The starting design is a 123-residue nanobody modelled against a four helix bundle protein from Actinokineospora bangkokensis, or possibly one domain of it.

Target sequence: MVFAKTYGGDVLASSSAGAIPGALATAARHRDRFVMAGHIDPYDDTVFNRVQLGVLVEEFEQLGELCDAEQVEALRELIGLARVAMGKVHATLLFSGD

Starting nanobody: QVKLEESGGGSVQAGGSLRLSCAASGHTSNIYNMGWFRQVPGKEREGVARIIVSLSFPWYADSVRDRFTISQDNAKNTVYLQMNSLKLEDTAIYYCTLIRRRGGRIRYGYEVWGQGTQVTVSS

Co-folded model of the target and the binder:
Amino acid sequence: MVFAKTYGGDVLASSSAGAIPGALATAARHRDRFVMAGHIDPYDDTVFNRVQLGVLVEEFEQLGELCDAEQVEALRELIGLARVAMGKVHATLLFSGD
Amino acid sequence: QVKLEESGGGSVQAGGSLRLSCAASGHTSNIYNMGWFRQVPGKEREGVARIIVSLSFPWYADSVRDRFTISQDNAKNTVYLQMNSLKLEDTAIYYCTLIRRRGGRIRYGYEVWGQGTQVTVSS
């Protein structure tokens, strides 16, 4: 699950697209270009603030070049969530691991 | 043109510490990340640590997590690798490299490498 959340904990938007794990695994295999996306831990929580989200969106946009069509759609959802979080002061993007 | 100059390698006993430095000079305004690979002769180079220079956001290989720390001095365009609790398997040539942006895009591939610095850990 991925959440765009306010500082107070309100969920602005979320995604559970099934192709998210595969896209993030691709980032982890190419950490030279996707240092931030490759940091996301599938087994623990990873949180990004507004400053970090600018670089994360840059990485996701280019990561799609290495992904299949379902993964590209998942990345578009993630970019949308990141932009929602960037549009709110003190909002974050949370990648909730299992 | 960007050049990388490494320093700080050497020999140390297991459990000891070393600090590597890598200074970037020349056209440095578009660097995305800097970091280290290492290579044992006869094996492939492996990534050790990297840092996104605009954010000081680090990454570490699992084999060095909690023992190595990457940091930077933005004013000097220099990154540092503090290597603590060194083990025999850390013996390798350590190479500094960088990834840069061009035309607003993060480039694919390592275009610039340092000369390499030998780290030798003995028991």
């Amino acid at each position: 699950m991925v959440f765009a959340k306010t500082y107070g904990g309100d969920v602005l938007a979320s995604s559970s697209a099934g192709a998210i794990p595969g896209a993030l695994a691709t980032a982890a295999r190419h950490r030279d270009r996707f240092v931030m996306a490759g940091h996301i831990d599938p087994y623990d929580d990873t949180v990004f603030n507004r400053v970090q989200l600018g670089v994360l969106v840059e990485e996701f946009e280019q990561l799609g070049e290495l992904c299949d069509a379902e993964q590209v759609e998942a990345l578009r959802e993630l970019i949308g969530l990141a932009r929602v979080a960037m549009g709110k002061v003190h909002a974050t993007l949370l990648f909730s691991g299992d | 043109q960007v050049k990388l100059e490494e320093s700080g390698g050497g020999s140390v006993q297991a459990g000891g510490s070393l600090r590597l430095s890598c200074a970037a000079s020349g056209h440095t305004s578009n660097i995305y990340n800097m970091g280290w690979f290492r290579q044992v002769p006869g094996k492939e180079r492996e990534g050790v640590a990297r840092i996104i220079v605009s954010l000081s956001f680090p990454w570490y290989a699992d084999s060095v997590r909690d023992r190595f720390t990457i940091s930077q001095d933005n004013a000097k365009n220099t990154v540092y690798l503090q290597m603590n609790s060194l083990k025999l398997e850390d013996t390798a040539i350590y190479y500094c490299t960088l990834i840069r942006r061009r035309g607003g895009r993060i480039r694919y591939g390592y275009e610039v490498w340092g000369q390499g610095t030998q780290v030798t850990v003995s028991s």

Numbering runs sequentially along each chain and follows no antibody scheme. All structures, and all gains, losses and neutral effects, are computed rather than measured.

The binder's CDR2 lays I52, L55 and F57 on a largely hydrophobic helical patch formed by target V35, M36, H39, V51, Q52 and V55. Binder N33, R50, W59 and Y108 meet the target loop around R31, D32 and R33. Along an acidic helical stretch, binder Y32 hydrogen-bonds to target E59, while binder R101 and R105 form salt bridges with target E58 and E65. Each mutant is built on and compared with the template, the best design so far. Swaps always name binder residues.

R101S+I106L is predicted to impair binding severely. In the template, R101 pairs with target E58 and the I106 backbone hydrogen-bonds to target Q62. The mutant has no reliable pose. Leucine keeps the backbone groups, whereas serine lacks arginine's reach and charge, so R101S is the likelier cause.

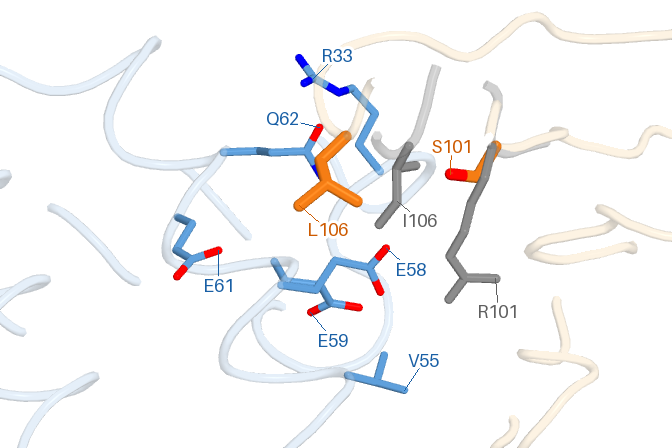
R101S+I106L is overlaid on the template's pose near target E58 and Q62, with old side chains gray, new ones orange and target residues blue. Here and below, any dashes link polar atoms that lie close in one sampled model; the description keeps to bonds found in a majority of the models.

I99R+R101H is also predicted to be very harmful, leaving the binder's placement uncertain. Histidine, short and mostly neutral, is probably a poor partner for target E58. However, a bulky charge also replaces I99, which only grazes target D32, and either swap could be responsible.

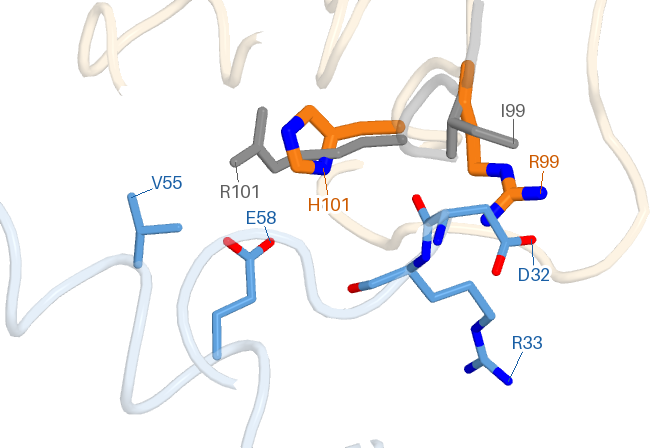
I99R+R101H is overlaid on the template's pose near target D32, R33 and E58.

R107K+Y108H is predicted to be harmless but no real gain, so the template stays. R107 has no stable contact, and lysine only brushes target R33. Histidine rests against that arginine as Y108 does and adds a hydrogen bond, suggesting that another polar ring can serve here.

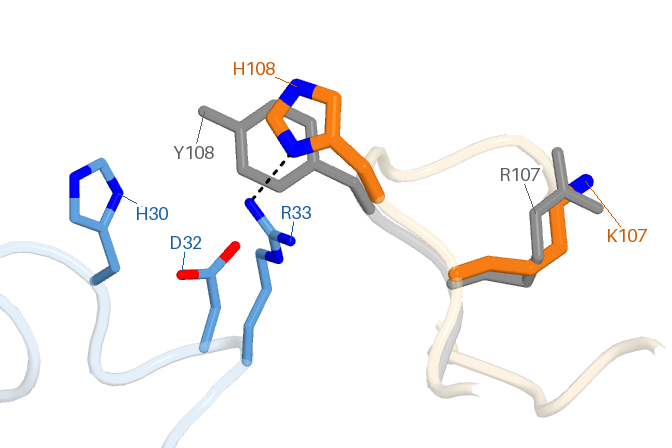
R107K+Y108H appears with target H30, D32 and R33.

R102I+Y110E is predicted to improve binding and becomes the template. Neither position holds a steady target contact before or after, so direct contacts do not explain the gain. Elsewhere, binder L55, F57 and W59 gain packing against target M36, V35 and D32 respectively, while binder Y32 loses a hydrogen bond to the target R33 backbone.

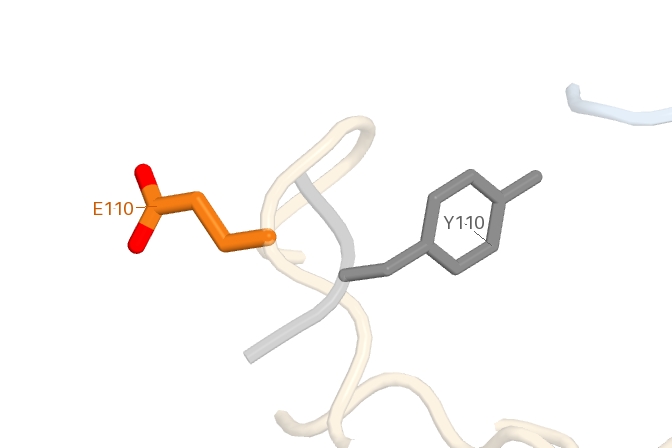
Y110E is shown with the old binder overlaid on the new pose and no target residue near enough to draw.

For Y32G+F57Y, the prediction is greatly impaired binding, with no dependable pose. Glycine removes the side chain that hydrogen-bonds to target E59. Tyrosine adds a hydroxyl to a ring lying against target V35, M36 and H39, where burying a polar group may be costly. The two effects cannot be separated.

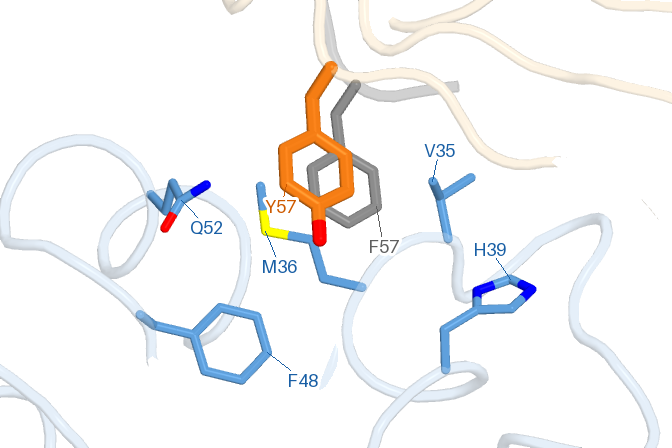
F57Y is shown among target V35, M36, H39 and Q52.

I99T+Y108L is predicted to be harmful. Position 99 has no steady contact either way. In this template, Y108 hydrogen-bonds to the target R33 backbone and lies against target R33, F34 and Q62. Leucine keeps the R33 and F34 packing but gives up the rest, which plausibly explains the decline. Binder L55 also loses target M36, although binder Y32 gains packing against target V55 and E59.

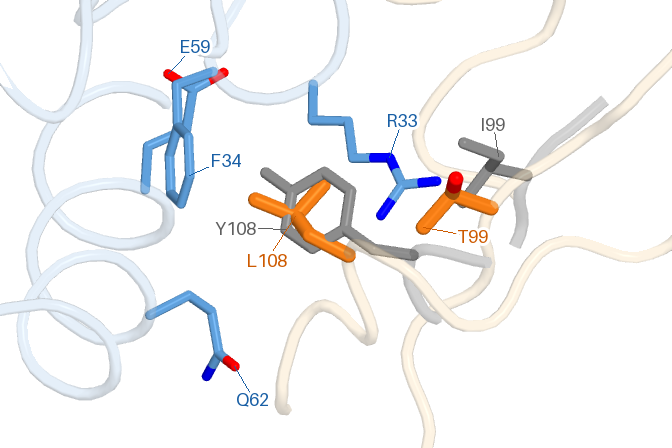
I99T+Y108L appears beside target R33, F34 and Q62.

L55F+R101Y is predicted to impair binding sharply, and the binder cannot be placed with confidence. L55 nestles among target M36, V51, Q52 and V55, where a rigid ring may fit badly. Tyrosine at 101, meanwhile, cannot reproduce the salt bridge to target E58.

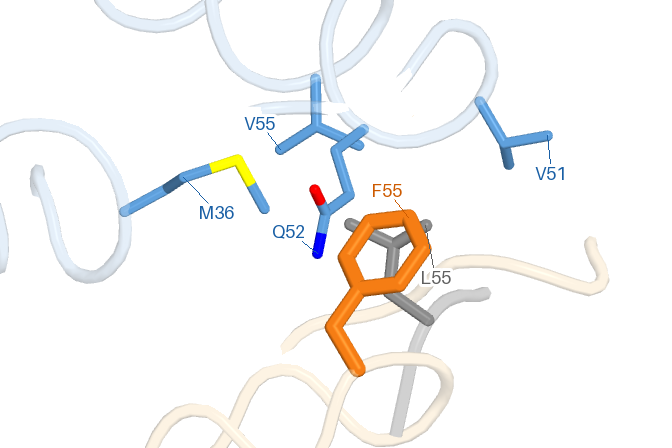
L55F is drawn with target M36, V51, Q52 and V55.

With R105G+G109R, the predicted effect is very harmful and the pose is unresolved. Glycine removes the side chain that leans on target Q62 and pairs with target E65. G109 only skims target R33, so an arginine there could bring crowding and charge repulsion.

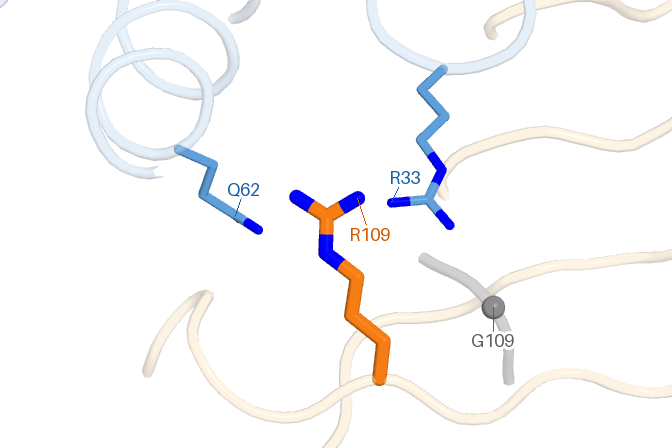
G109R is overlaid on the template's pose beside target R33 and Q62.

L55M+R101Y is predicted to be highly harmful, again without a trustworthy pose. Flexible, hydrophobic methionine would seem a mild replacement against target M36, V51, Q52 and V55. Suspicion therefore falls on the loss of the charge facing target E58, shared with L55F+R101Y, though neither mutant isolates it.

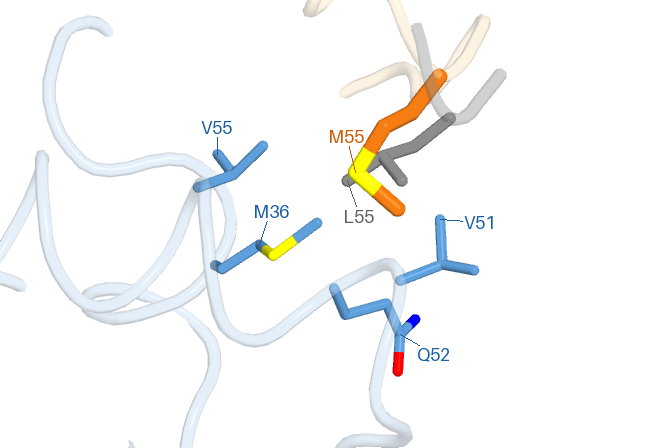
L55M appears among target M36, V51, Q52 and V55.

I52R+R105K is predicted to impair binding heavily, and no clear pose emerges. I52 sits against target V35, M36 and V55, a nonpolar surface that probably resists a long, charged side chain. Lysine at 105 retains the charge that pairs with target E65, although its shorter reach may also matter.

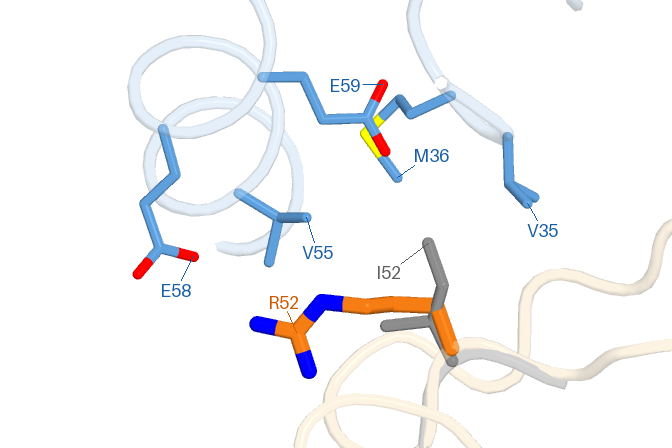
I52R is overlaid on the template's pose near target V35, M36 and V55.

N33L+S56D is predicted to be helpful, and both swaps join the template. Binder N33, which hydrogen-bonds to the target D32 backbone in the starting design, has no steady contact by this stage. Leucine reaches target V35 and may extend the hydrophobic interface. Position 56 makes no lasting contact, but a contribution from it cannot be excluded. Binder Y32 and R50 gain hydrogen bonds to the backbones of target R33 and D32 respectively, while binder L55 loses its contact with target M36.

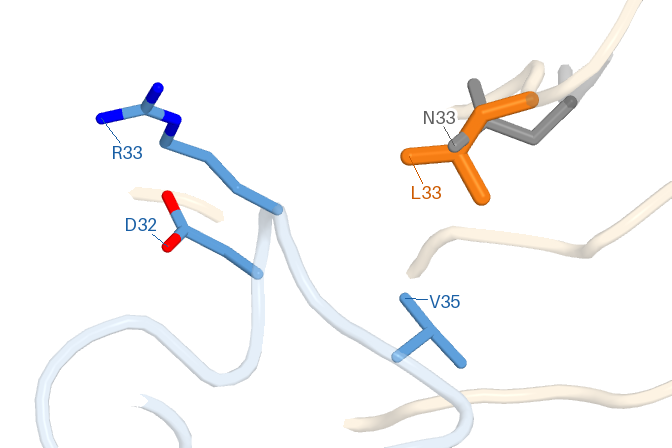
N33L is shown beside target D32, R33 and V35.

I52S+Y108E is predicted to be strongly harmful and yields no reliable placement. Serine is probably too small and polar to cover target V35, M36 and V55. Glutamate might in principle pair with target R33, but it removes the ring that spans target R33, F34 and Q62.

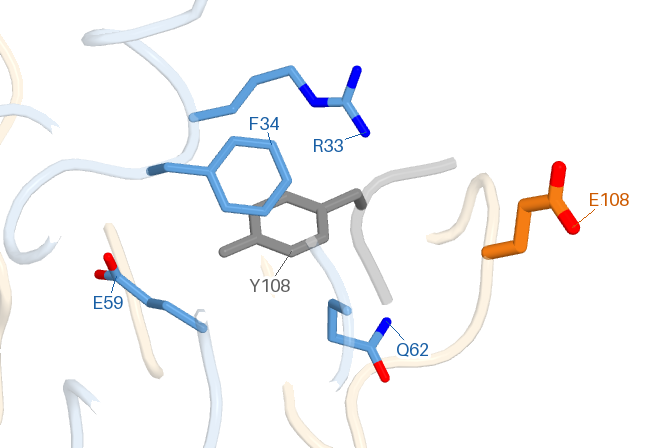
Y108E is overlaid on the template's pose near target R33, F34, E59 and Q62.

R101Y+Y108L is predicted to impair binding. Tyrosine still rests on target E58 but forms no salt bridge, and leucine retains only target F34. Other contacts shift: binder R105 trades target E65 for E61, and binder I106 loses its hydrogen bond to target Q62. New contacts from binder E111 to target R33 and from binder F37 to target D32 apparently do not compensate. On this template, then, a pose survives without R101.

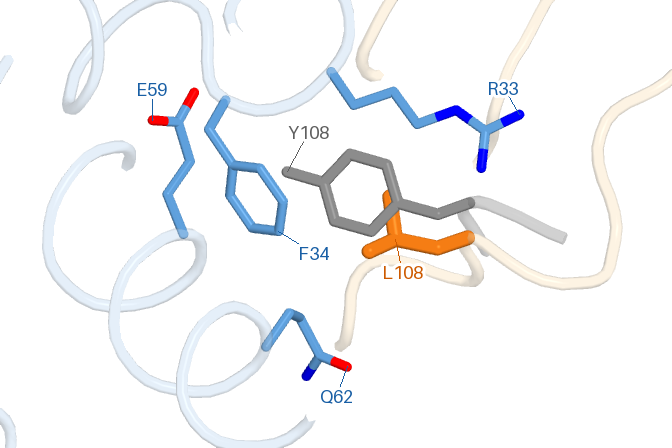
Y108L is drawn with target R33, F34, E59 and Q62.

I99L+G103D is predicted to improve binding and is carried forward. Neither CDR3 position has a steady target contact before or after, so the contacts leave this gain unexplained. An effect on loop shape or overall charge is possible.

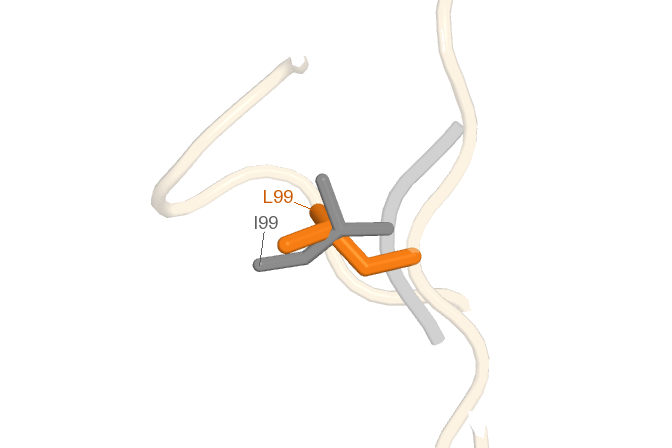
I99L is shown with no target residue close enough to draw.

For I52F+S54L, binding is predicted to be badly impaired, with the pose in doubt. Phenylalanine is hydrophobic but may be too large for the space I52 fills against target V35, M36 and V55. S54 only grazes target V55, and leucine there could add to the crowding.

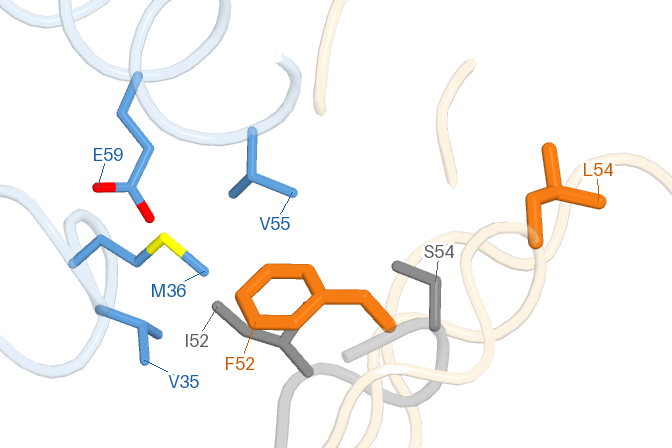
I52F+S54L appears with target V35, M36, V55 and E59.

W59E+Y108E is predicted to be very harmful, and the model settles on no convincing pose. W59 covers target R31, D32 and V35, while Y108 covers target R33, F34 and Q62. The glutamates remove both aromatic surfaces and may be repelled by target D32 and E59.

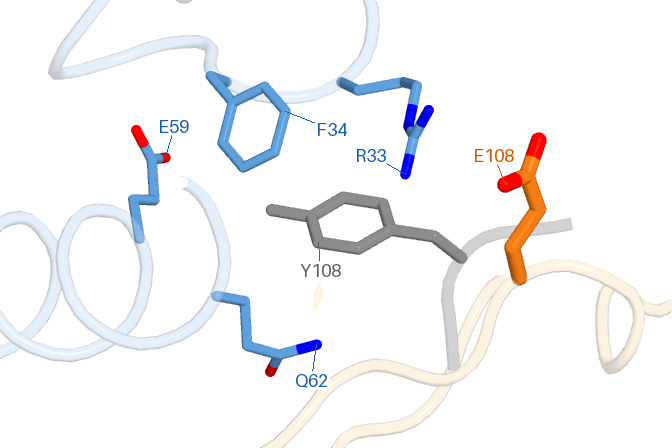
Y108E is overlaid on the template's pose beside target R33, F34, E59 and Q62.

The best design overall carries N33L+S56D+I99L+R102I+G103D+Y110E. It is predicted to bind far better than the start, with a confidently modelled interface.

Final nanobody: QVKLEESGGGSVQAGGSLRLSCAASGHTSNIYLMGWFRQVPGKEREGVARIIVSLDFPWYADSVRDRFTISQDNAKNTVYLQMNSLKLEDTAIYYCTLLRRIDGRIRYGEEVWGQGTQVTVSS

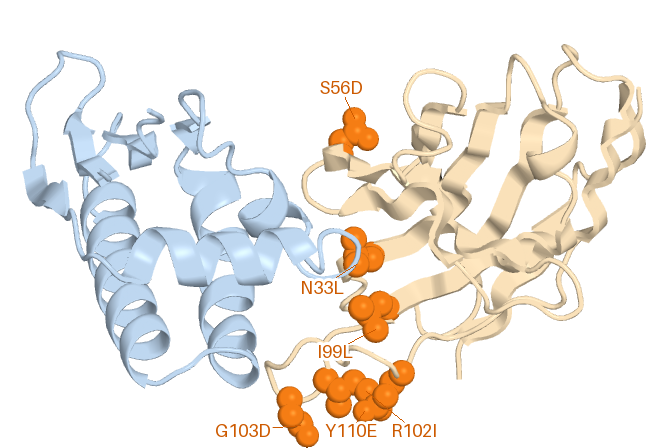
The final complex shows the target in pale blue, the binder in pale orange and side chains that differ from the start as orange spheres.

The predictions favor a hydrophobic core of binder I52, L55 and F57 over the target patch around V35, M36 and V55, with binder L33 alongside. Position 52 appears to need a medium-sized aliphatic side chain, since mutants with a charged, small or aromatic one all fare much worse. At the target's R31–F34 loop, they favor binder R50, W59 and a hydrogen-bonding ring at 108, either tyrosine or perhaps histidine. Along the acidic helix, they favor binder R101 and R105 opposite target E58 and E65, with binder Y32 and the I106 backbone bonding to target E59 and Q62.

They argue against removing those arginines, putting charge into the core, or replacing the interface rings with glutamate or glycine. Because swaps come in pairs, each single-position preference is an inference. Every predicted gain comes from changing positions that have no steady target contact in their template, while leaving the main contact residues in place.